The binder covers a patch near the C-terminal end of its target, an antitoxin Xre-like helix-turn-helix domain-containing protein from an unclassified Clostridium. The patch is mostly helical, mixes charged side chains with leucines and tyrosines, and runs out into a short tail. The binder is a nanobody, and both chains are numbered sequentially as shown, without an antibody numbering scheme.

Target sequence: MKNDPVKQGRVFGEYEKLCGVRQGSAGKISLERQNVAPTQEQMAKGLGVDVRTLQRLKQLQTLSPDLQELISDGTVKYTTALSVWSKLSQEEQSKLIEDLGRDKIKSLTQKATEEYIQLYTNI

Starting nanobody: EVQLVESGGGLVQTGDSLRLSCAASGSSFPITVSAWFRQAPGKQRELVARVLSDGTINYADFAKVRFTISRDTAKQTVYLQMSSLRPEDTAVYYCAVTIRGTLYWGQGTQVTVSS

Computed backbone of the complex, before any changes:
């Protein structure tokens, strides 16, 4: 089974909480040379992804469960979700998904999606 | 095929009222989301008022007191009642509606408010 970015983000977020990861490009070597929590860069390297990808996958956990399911099944690309759908609150995301349905959402370009976002954004 | 026809714009004086209409034709399915946007020269298009599918109505701050969005479902027509108009309200006003999930835009109607 291929990696699911929503599951990866959930795993990364839980791991980060447990480790107390510090932000910084000048991270310290964590597990082998110093008894210090790993940086996000060190965690990303250990997991085989770059740090920007790690942060983006973790950000998916802030989206509504409905939207996360659409990302997991490939209906919405996670980059589109983070750049466009994230402008909506979780409640607004759920309303838009309920109104359009999976098939319509899959057919939208990013430009078309932005127009729907304007209709659902809280004023 | 769905067509939207906007009407009711024009040139008026400060303090006047106007009612904009947006009539949908070409579908028997109901309008679910409706909204009015406006775009003044040199500015970005901005939301004025909307009705969401659950009936929730929202207004932009500038519109809360002076404008009212409404709908006649029998005529498939959306209205924007504008009162106490000001020169700052001068813009092209656009109707937007959804029917069966598809978003349609009107052509725009000019509202010009003179001093």

Every structure and every effect on binding described here is computed rather than measured.

At the start, the nanobody's CDR2 spans the target's K95, D99, Y120 and tail, while CDR3 lies against K104, E115, Y116 and L119. V33 in CDR1 and the framework residues F37, L47 and W105 complete the interface. Edits are always to the nanobody, and each variant is compared with the baseline, the best design up to that point.

What do R50K, D54S and L103V together do to predicted affinity for the target? They reduce it sharply, and the baseline stays. In CDR2, R50 hydrogen-bonds to the backbone of the target's L119 and T121 and rests against L119 and Y120, while D54 forms a salt bridge with the target's K95. In CDR3, L103 sits against the target's E115, Y116 and L119, with a backbone hydrogen bond to Y116. Lysine has fewer hydrogen-bond donors than arginine, serine has no charge, and valine is shorter than leucine. Any of these could matter, but the variant cannot be placed reliably on the target.

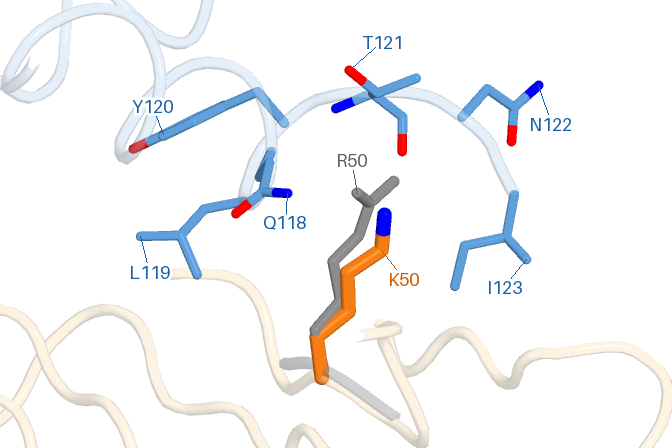
R50K near the target's L119, Y120 and T121 in an overlay of the two designs, with the old side chain gray, the new one orange and target residues blue. In every panel, a dashed line is a polar contact in that particular model; only those that persist from model to model count as bonds in the text.

Up, down or flat: where does predicted binding go with L52M, T102Y and L103N? Far down, so none is kept. L52 in CDR2 lies against the target's Y120, and T102 in CDR3 hydrogen-bonds to the target's K104. The edits put a more flexible chain at the first site, a bulky ring at the second and a polar amide in place of L103. Asparagine seems a poor partner for the target's nonpolar L119, though no dependable structure emerges to test that idea.

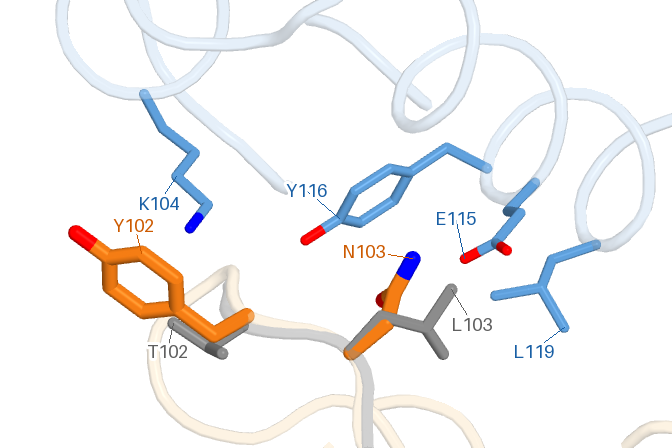
L103N and T102Y in an overlay, with the target's K104, E115, Y116 and L119.

Does the variant with T102E and L103I retain less predicted affinity than the baseline? Yes, it retains less, and it is dropped. Glutamate could in principle pair with the target's K104, and isoleucine is as nonpolar as leucine. However, isoleucine branches closer to the backbone and may fit differently against the target's Y116 and L119. The binding position is uncertain, so the cause remains open.

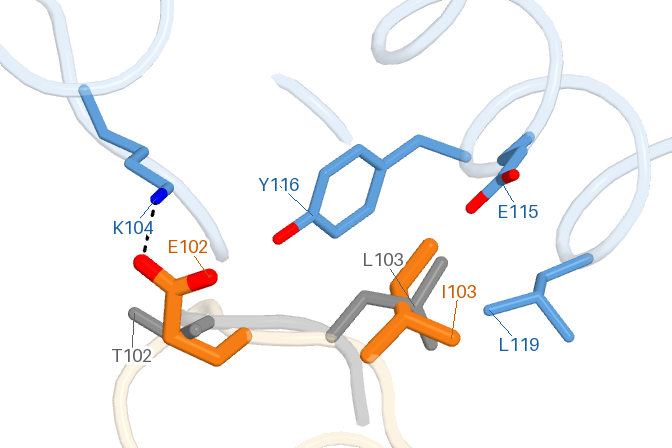
L103I and T102E with the target's K104, E115, Y116 and L119.

What do Y59M and L103E do to modelled affinity? They lower it greatly, leaving the baseline unchanged. Y59 in CDR2 only grazes the target's I123. L103 is much more involved, and glutamate there would bring a negative charge beside the target's E115 and the nonpolar L119. That mismatch is a plausible cause, but the model settles on no clear arrangement, and Y59M may contribute.

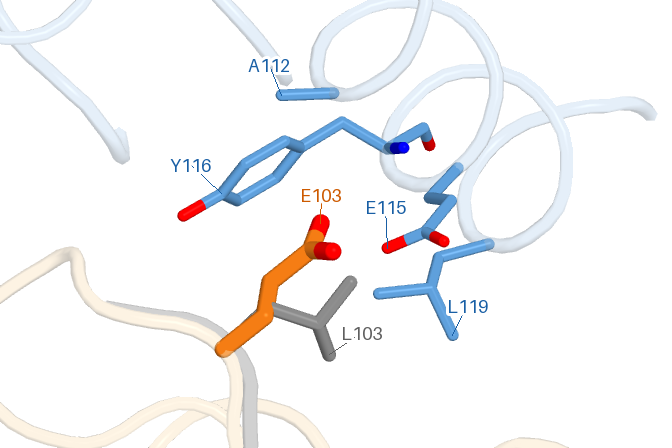
L103E in an overlay, with the target's E115, Y116 and L119.

How do S53G and N58T, both in CDR2, affect predicted binding: up, down or flat? Up, and this variant becomes the baseline. S53 hydrogen-bonds to the target's D99, and G53 reaches the same residue through its backbone. The nanobody's V33 also gains contact with D99. Meanwhile, T58 only brushes the target's N122 and I123, where N58 lies firmly against I123. Removing the serine side chain may let the loop settle closer to the helix, although the two edits are not tested separately.

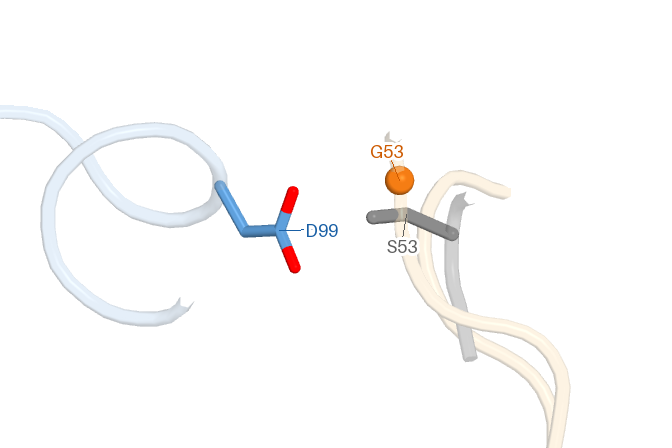
S53G with the target's D99.

Is less affinity predicted for a variant with V33A, D54E and A96L than for this baseline? Yes, much less, and the edits are discarded. Alanine trims the V33 side chain that now meets the target's D99. Glutamate keeps the charge of D54 but lengthens its reach toward the target's K95. Leucine adds bulk at the base of CDR3, where A96 is only just within reach of the target's L119. Altered spacing could explain the loss, but there is no trustworthy complex to inspect.

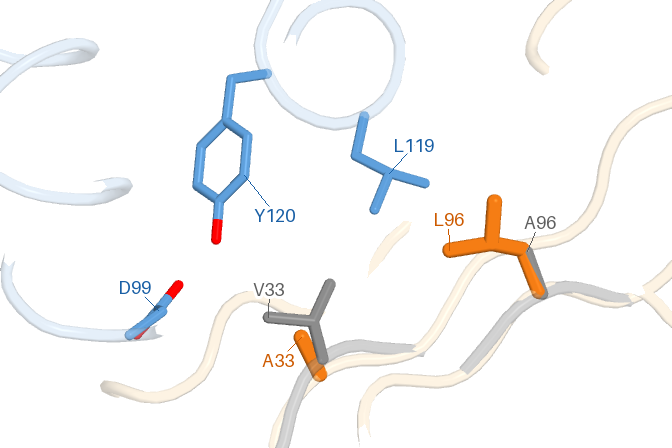
V33A and A96L in an overlay, with the target's D99, L119 and Y120.

What happens to computed affinity with V33I and D54R? It falls steeply, and the baseline holds. Isoleucine adds a carbon next to the target's D99, and arginine replaces the salt-bridge partner of the target's K95 with a like charge. Repulsion is a reasonable suspicion, though it cannot account for the earlier losses with serine or glutamate at 54. Again the nanobody's placement is unresolved.

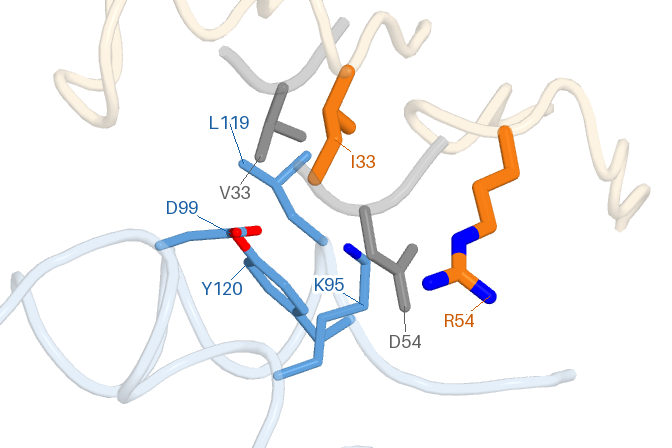
V33I and D54R with the target's K95, D99, L119 and Y120.

Is predicted binding up, down or flat with the CDR3 edits A96E and L103M? Down by a wide margin, so both are left behind. Glutamate introduces a charge where A96 lightly meets the target's L119. Methionine stays nonpolar but lacks the branched shape that L103 presents to the target's Y116 and L119. Without a reliable structure, neither edit can be singled out.

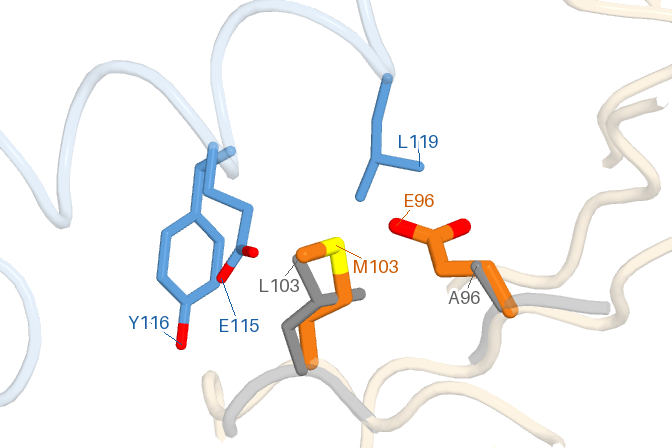
L103M and A96E in an overlay, with the target's E115, Y116 and L119.

Does the variant with F29G and G101A hold less predicted affinity than the baseline? No, it holds more, and both edits carry forward. In CDR3, A101 preserves the backbone hydrogen bond that G101 makes to the target's Y116 and adds contact with L100 and K104. Its methyl group seems to fill a small space beside the leucine and the lysine's hydrocarbon stem. Position 29 in CDR1 has no consistent target contact before or after, so alanine offers the more visible explanation, though F29G could act indirectly.

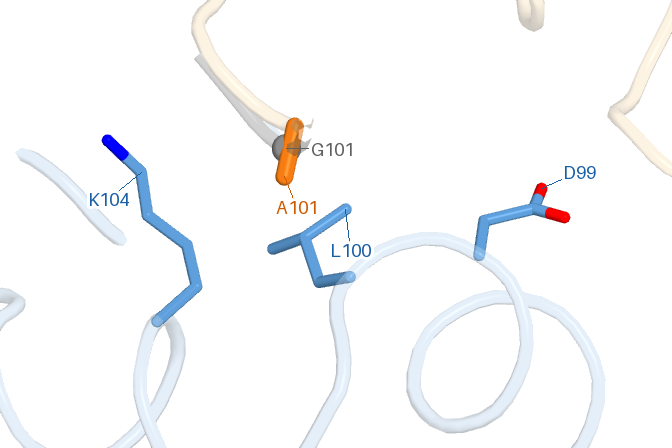
G101A with the target's D99, L100 and K104.

What do S34T, T58N and T98V do to expected affinity? They raise it, and the baseline takes all three. Position 34 in CDR1 makes no lasting target contact as either residue. T58N restores the original asparagine, which, like the threonine, now just skims the target's I123. In CDR3, T98 lightly touches the target's Y116 and L119, whereas V98 lightly touches L100 and L119. The nanobody's R50 also gains contact with I123. Exchanging a hydroxyl for a methyl may suit the two leucines, but such small contact changes do not clearly explain the gain.

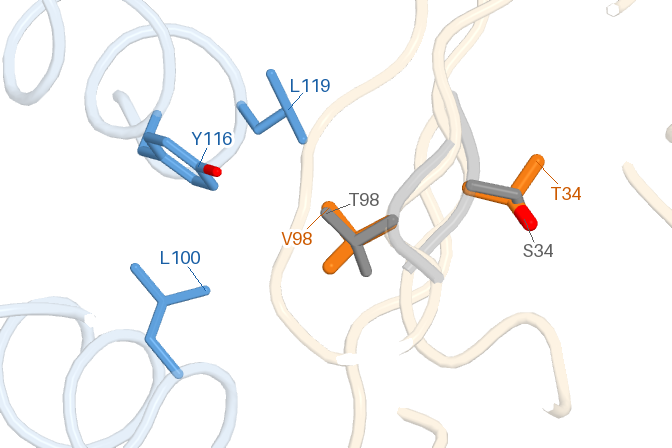
T98V and S34T with the target's L100, Y116 and L119.

Up, down or flat: how does modelled binding respond to R50K with T102E? Far down, and neither is adopted. R50 by now hydrogen-bonds to the backbone of the target's L119, Y120 and T121 and lies against Y120 and I123. K50 keeps only the bonds to Y120 and T121. E102 does turn the hydrogen bond with the target's K104 into a salt bridge. Elsewhere, the nanobody's V33 shifts from the target's D99 to Y120, G53 loses its bond to D99, and D54 loses its close packing with K95. The new charge pair apparently cannot offset the loosening around CDR2.

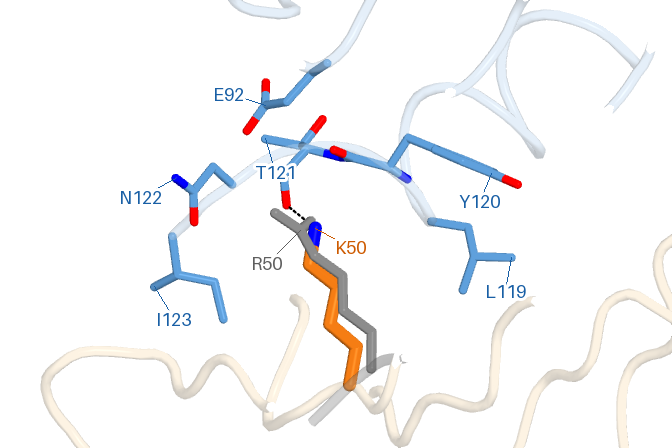
R50K with the target's L119, Y120, T121 and I123.

Does a variant carrying R50A and Y59D retain less computed affinity than the baseline? Yes, far less, and it is set aside. The nanobody binds in a different pose. A50 cannot reproduce arginine's hydrogen bonds to the target's backbone and makes only glancing contact with Y116 and L119, while D59 gives up the tyrosine's faint touch on the target's I123. The shift suggests that R50 helps fix the nanobody's orientation.

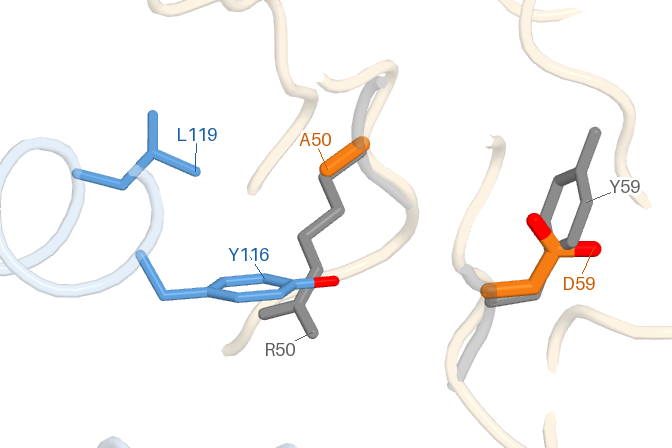
R50A and Y59D in an overlay, with the target's Y116 and L119.

What is the predicted effect of R50V, L52Y and G53Y on affinity? They cut it heavily, and the baseline remains. Valine has no side-chain donors for the target's backbone. Tyrosines bring large rings to where L52 meets the target's Y120 and G53 approaches D99. Lost hydrogen bonds and crowding are both plausible, but the model gives no firm placement to distinguish them.

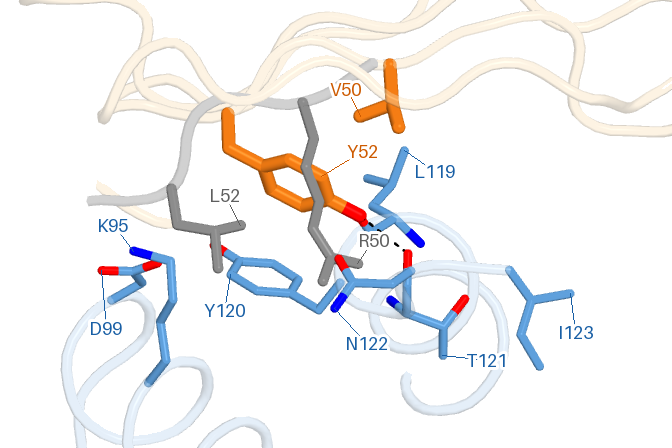
L52Y and R50V with the target's K95, D99, L119, Y120 and T121.

Do L52N and Y59S send predicted binding up, down or nowhere? Sharply down, so they are not retained. N52 leaves the target's Y120 for K95, and S59 no longer reaches I123 consistently. The nanobody's D54 loses packing with K95 and comes near the target's like-charged E98, while R50 loses its bond to T121 and its contact with I123. Leucine's nonpolar fit against the tyrosine ring may help keep these neighbors aligned.

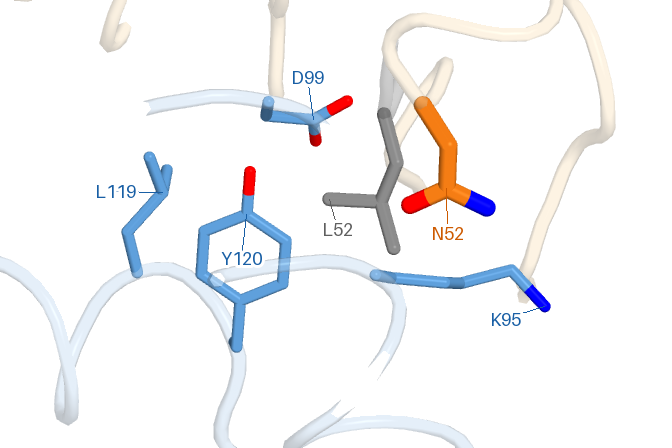
L52N with the target's K95, D99, L119 and Y120.

Is the variant with R50Q and L52Y expected to retain less affinity than the baseline? Yes, a great deal less, and it is dropped. The nanobody moves to another part of the target, where Q50 hydrogen-bonds to Y15 and Y52 lies against Q42 and M43. These contacts replace the original grip on the target's L119, Y120 and T121. Glutamine can donate hydrogen bonds, but it is shorter than arginine and uncharged, and alongside Y52 it does not hold the original site.

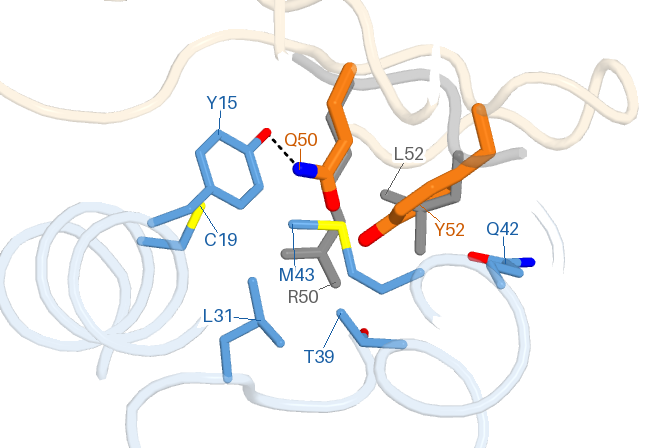
R50Q and L52Y in an overlay, with the target's Y15, Q42 and M43.

What do R50I and G53N do to predicted affinity? They reduce it, and the baseline stands. The pose changes again, with I50 against the target's Y116 and L119 and the backbone of N53 bonding to E115 instead of D99. Isoleucine finds nonpolar partners, but this arrangement seems an incomplete substitute for arginine's hold on the target's backbone.

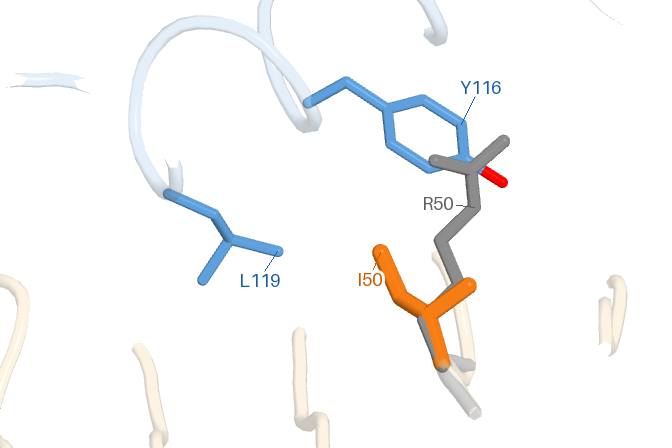
R50I in an overlay, with the target's Y116 and L119.

Up, down or flat: what do G53K and T102Q do to computed binding? Down, and by a lot, so neither is kept. Q102 maintains the hydrogen bond to the target's K104. K53 lies against the target's D99 but forms no salt bridge despite the opposite charge, and the backbone bond is gone. The nanobody's V33, R50 and D54 also lose packing with D99, I123 and K95, respectively. A long side chain at 53 may push CDR2 away, although Q102 could share responsibility.

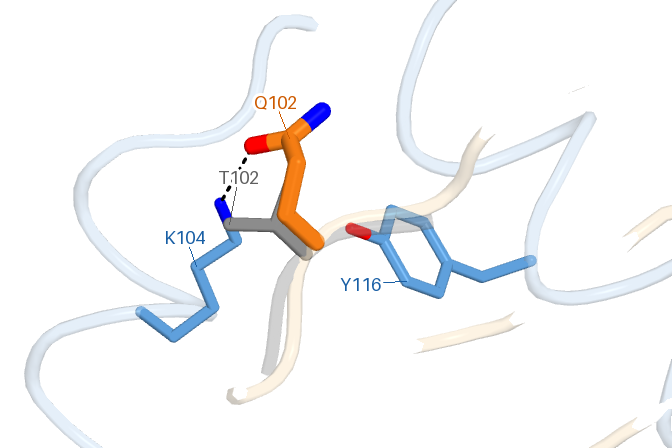
T102Q with the target's K104 and Y116.

The best design overall is the baseline reached with S34T, T58N and T98V. It differs from the start by F29G, S34T, S53G, T98V and G101A, and it is predicted to bind far better, with a confidently modelled interface.

Final nanobody: EVQLVESGGGLVQTGDSLRLSCAASGSSGPITVTAWFRQAPGKQRELVARVLGDGTINYADFAKVRFTISRDTAKQTVYLQMSSLRPEDTAVYYCAVVIRATLYWGQGTQVTVSS

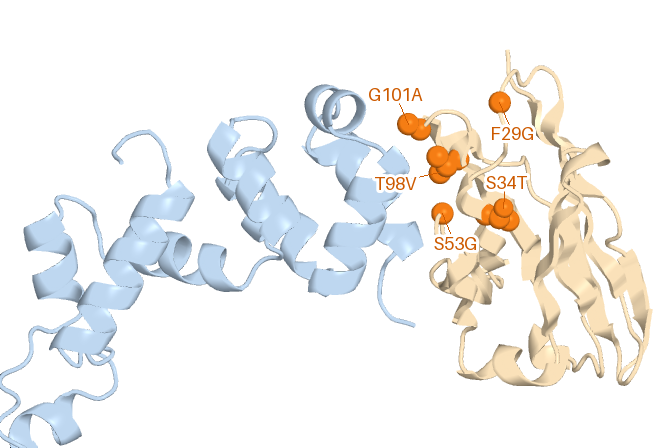
The whole final complex, with the target pale blue, the nanobody pale orange and the side chains that differ from the start as orange spheres.

For this target, the predictions favor arginine at nanobody position 50, long enough and rich enough in donors to bond to the backbone of the target's L119, Y120 and T121. They favor leucine at 52 against the target's Y120, and leucine at 103 against E115, Y116 and L119. Every variant that replaces one of these three is predicted to bind worse, though always with other edits present. The nanobody's F37, L47 and W105 supply further nonpolar contact along the target's Q118, L119 and I123.

Around that core, the predictions favor small side chains: glycine at 53 and valine at 33 beside the target's D99, alanine at 101 beside L100 and K104, and perhaps valine at 98 near the target's leucines. The target's lysines are met by short polar partners, D54 and T56 for K95 and T102 for K104. The models argue against bulk at 53 or 96, polar replacements for the two leucines, a positive charge facing K95, and any new charge pair that comes at the cost of the surrounding fit.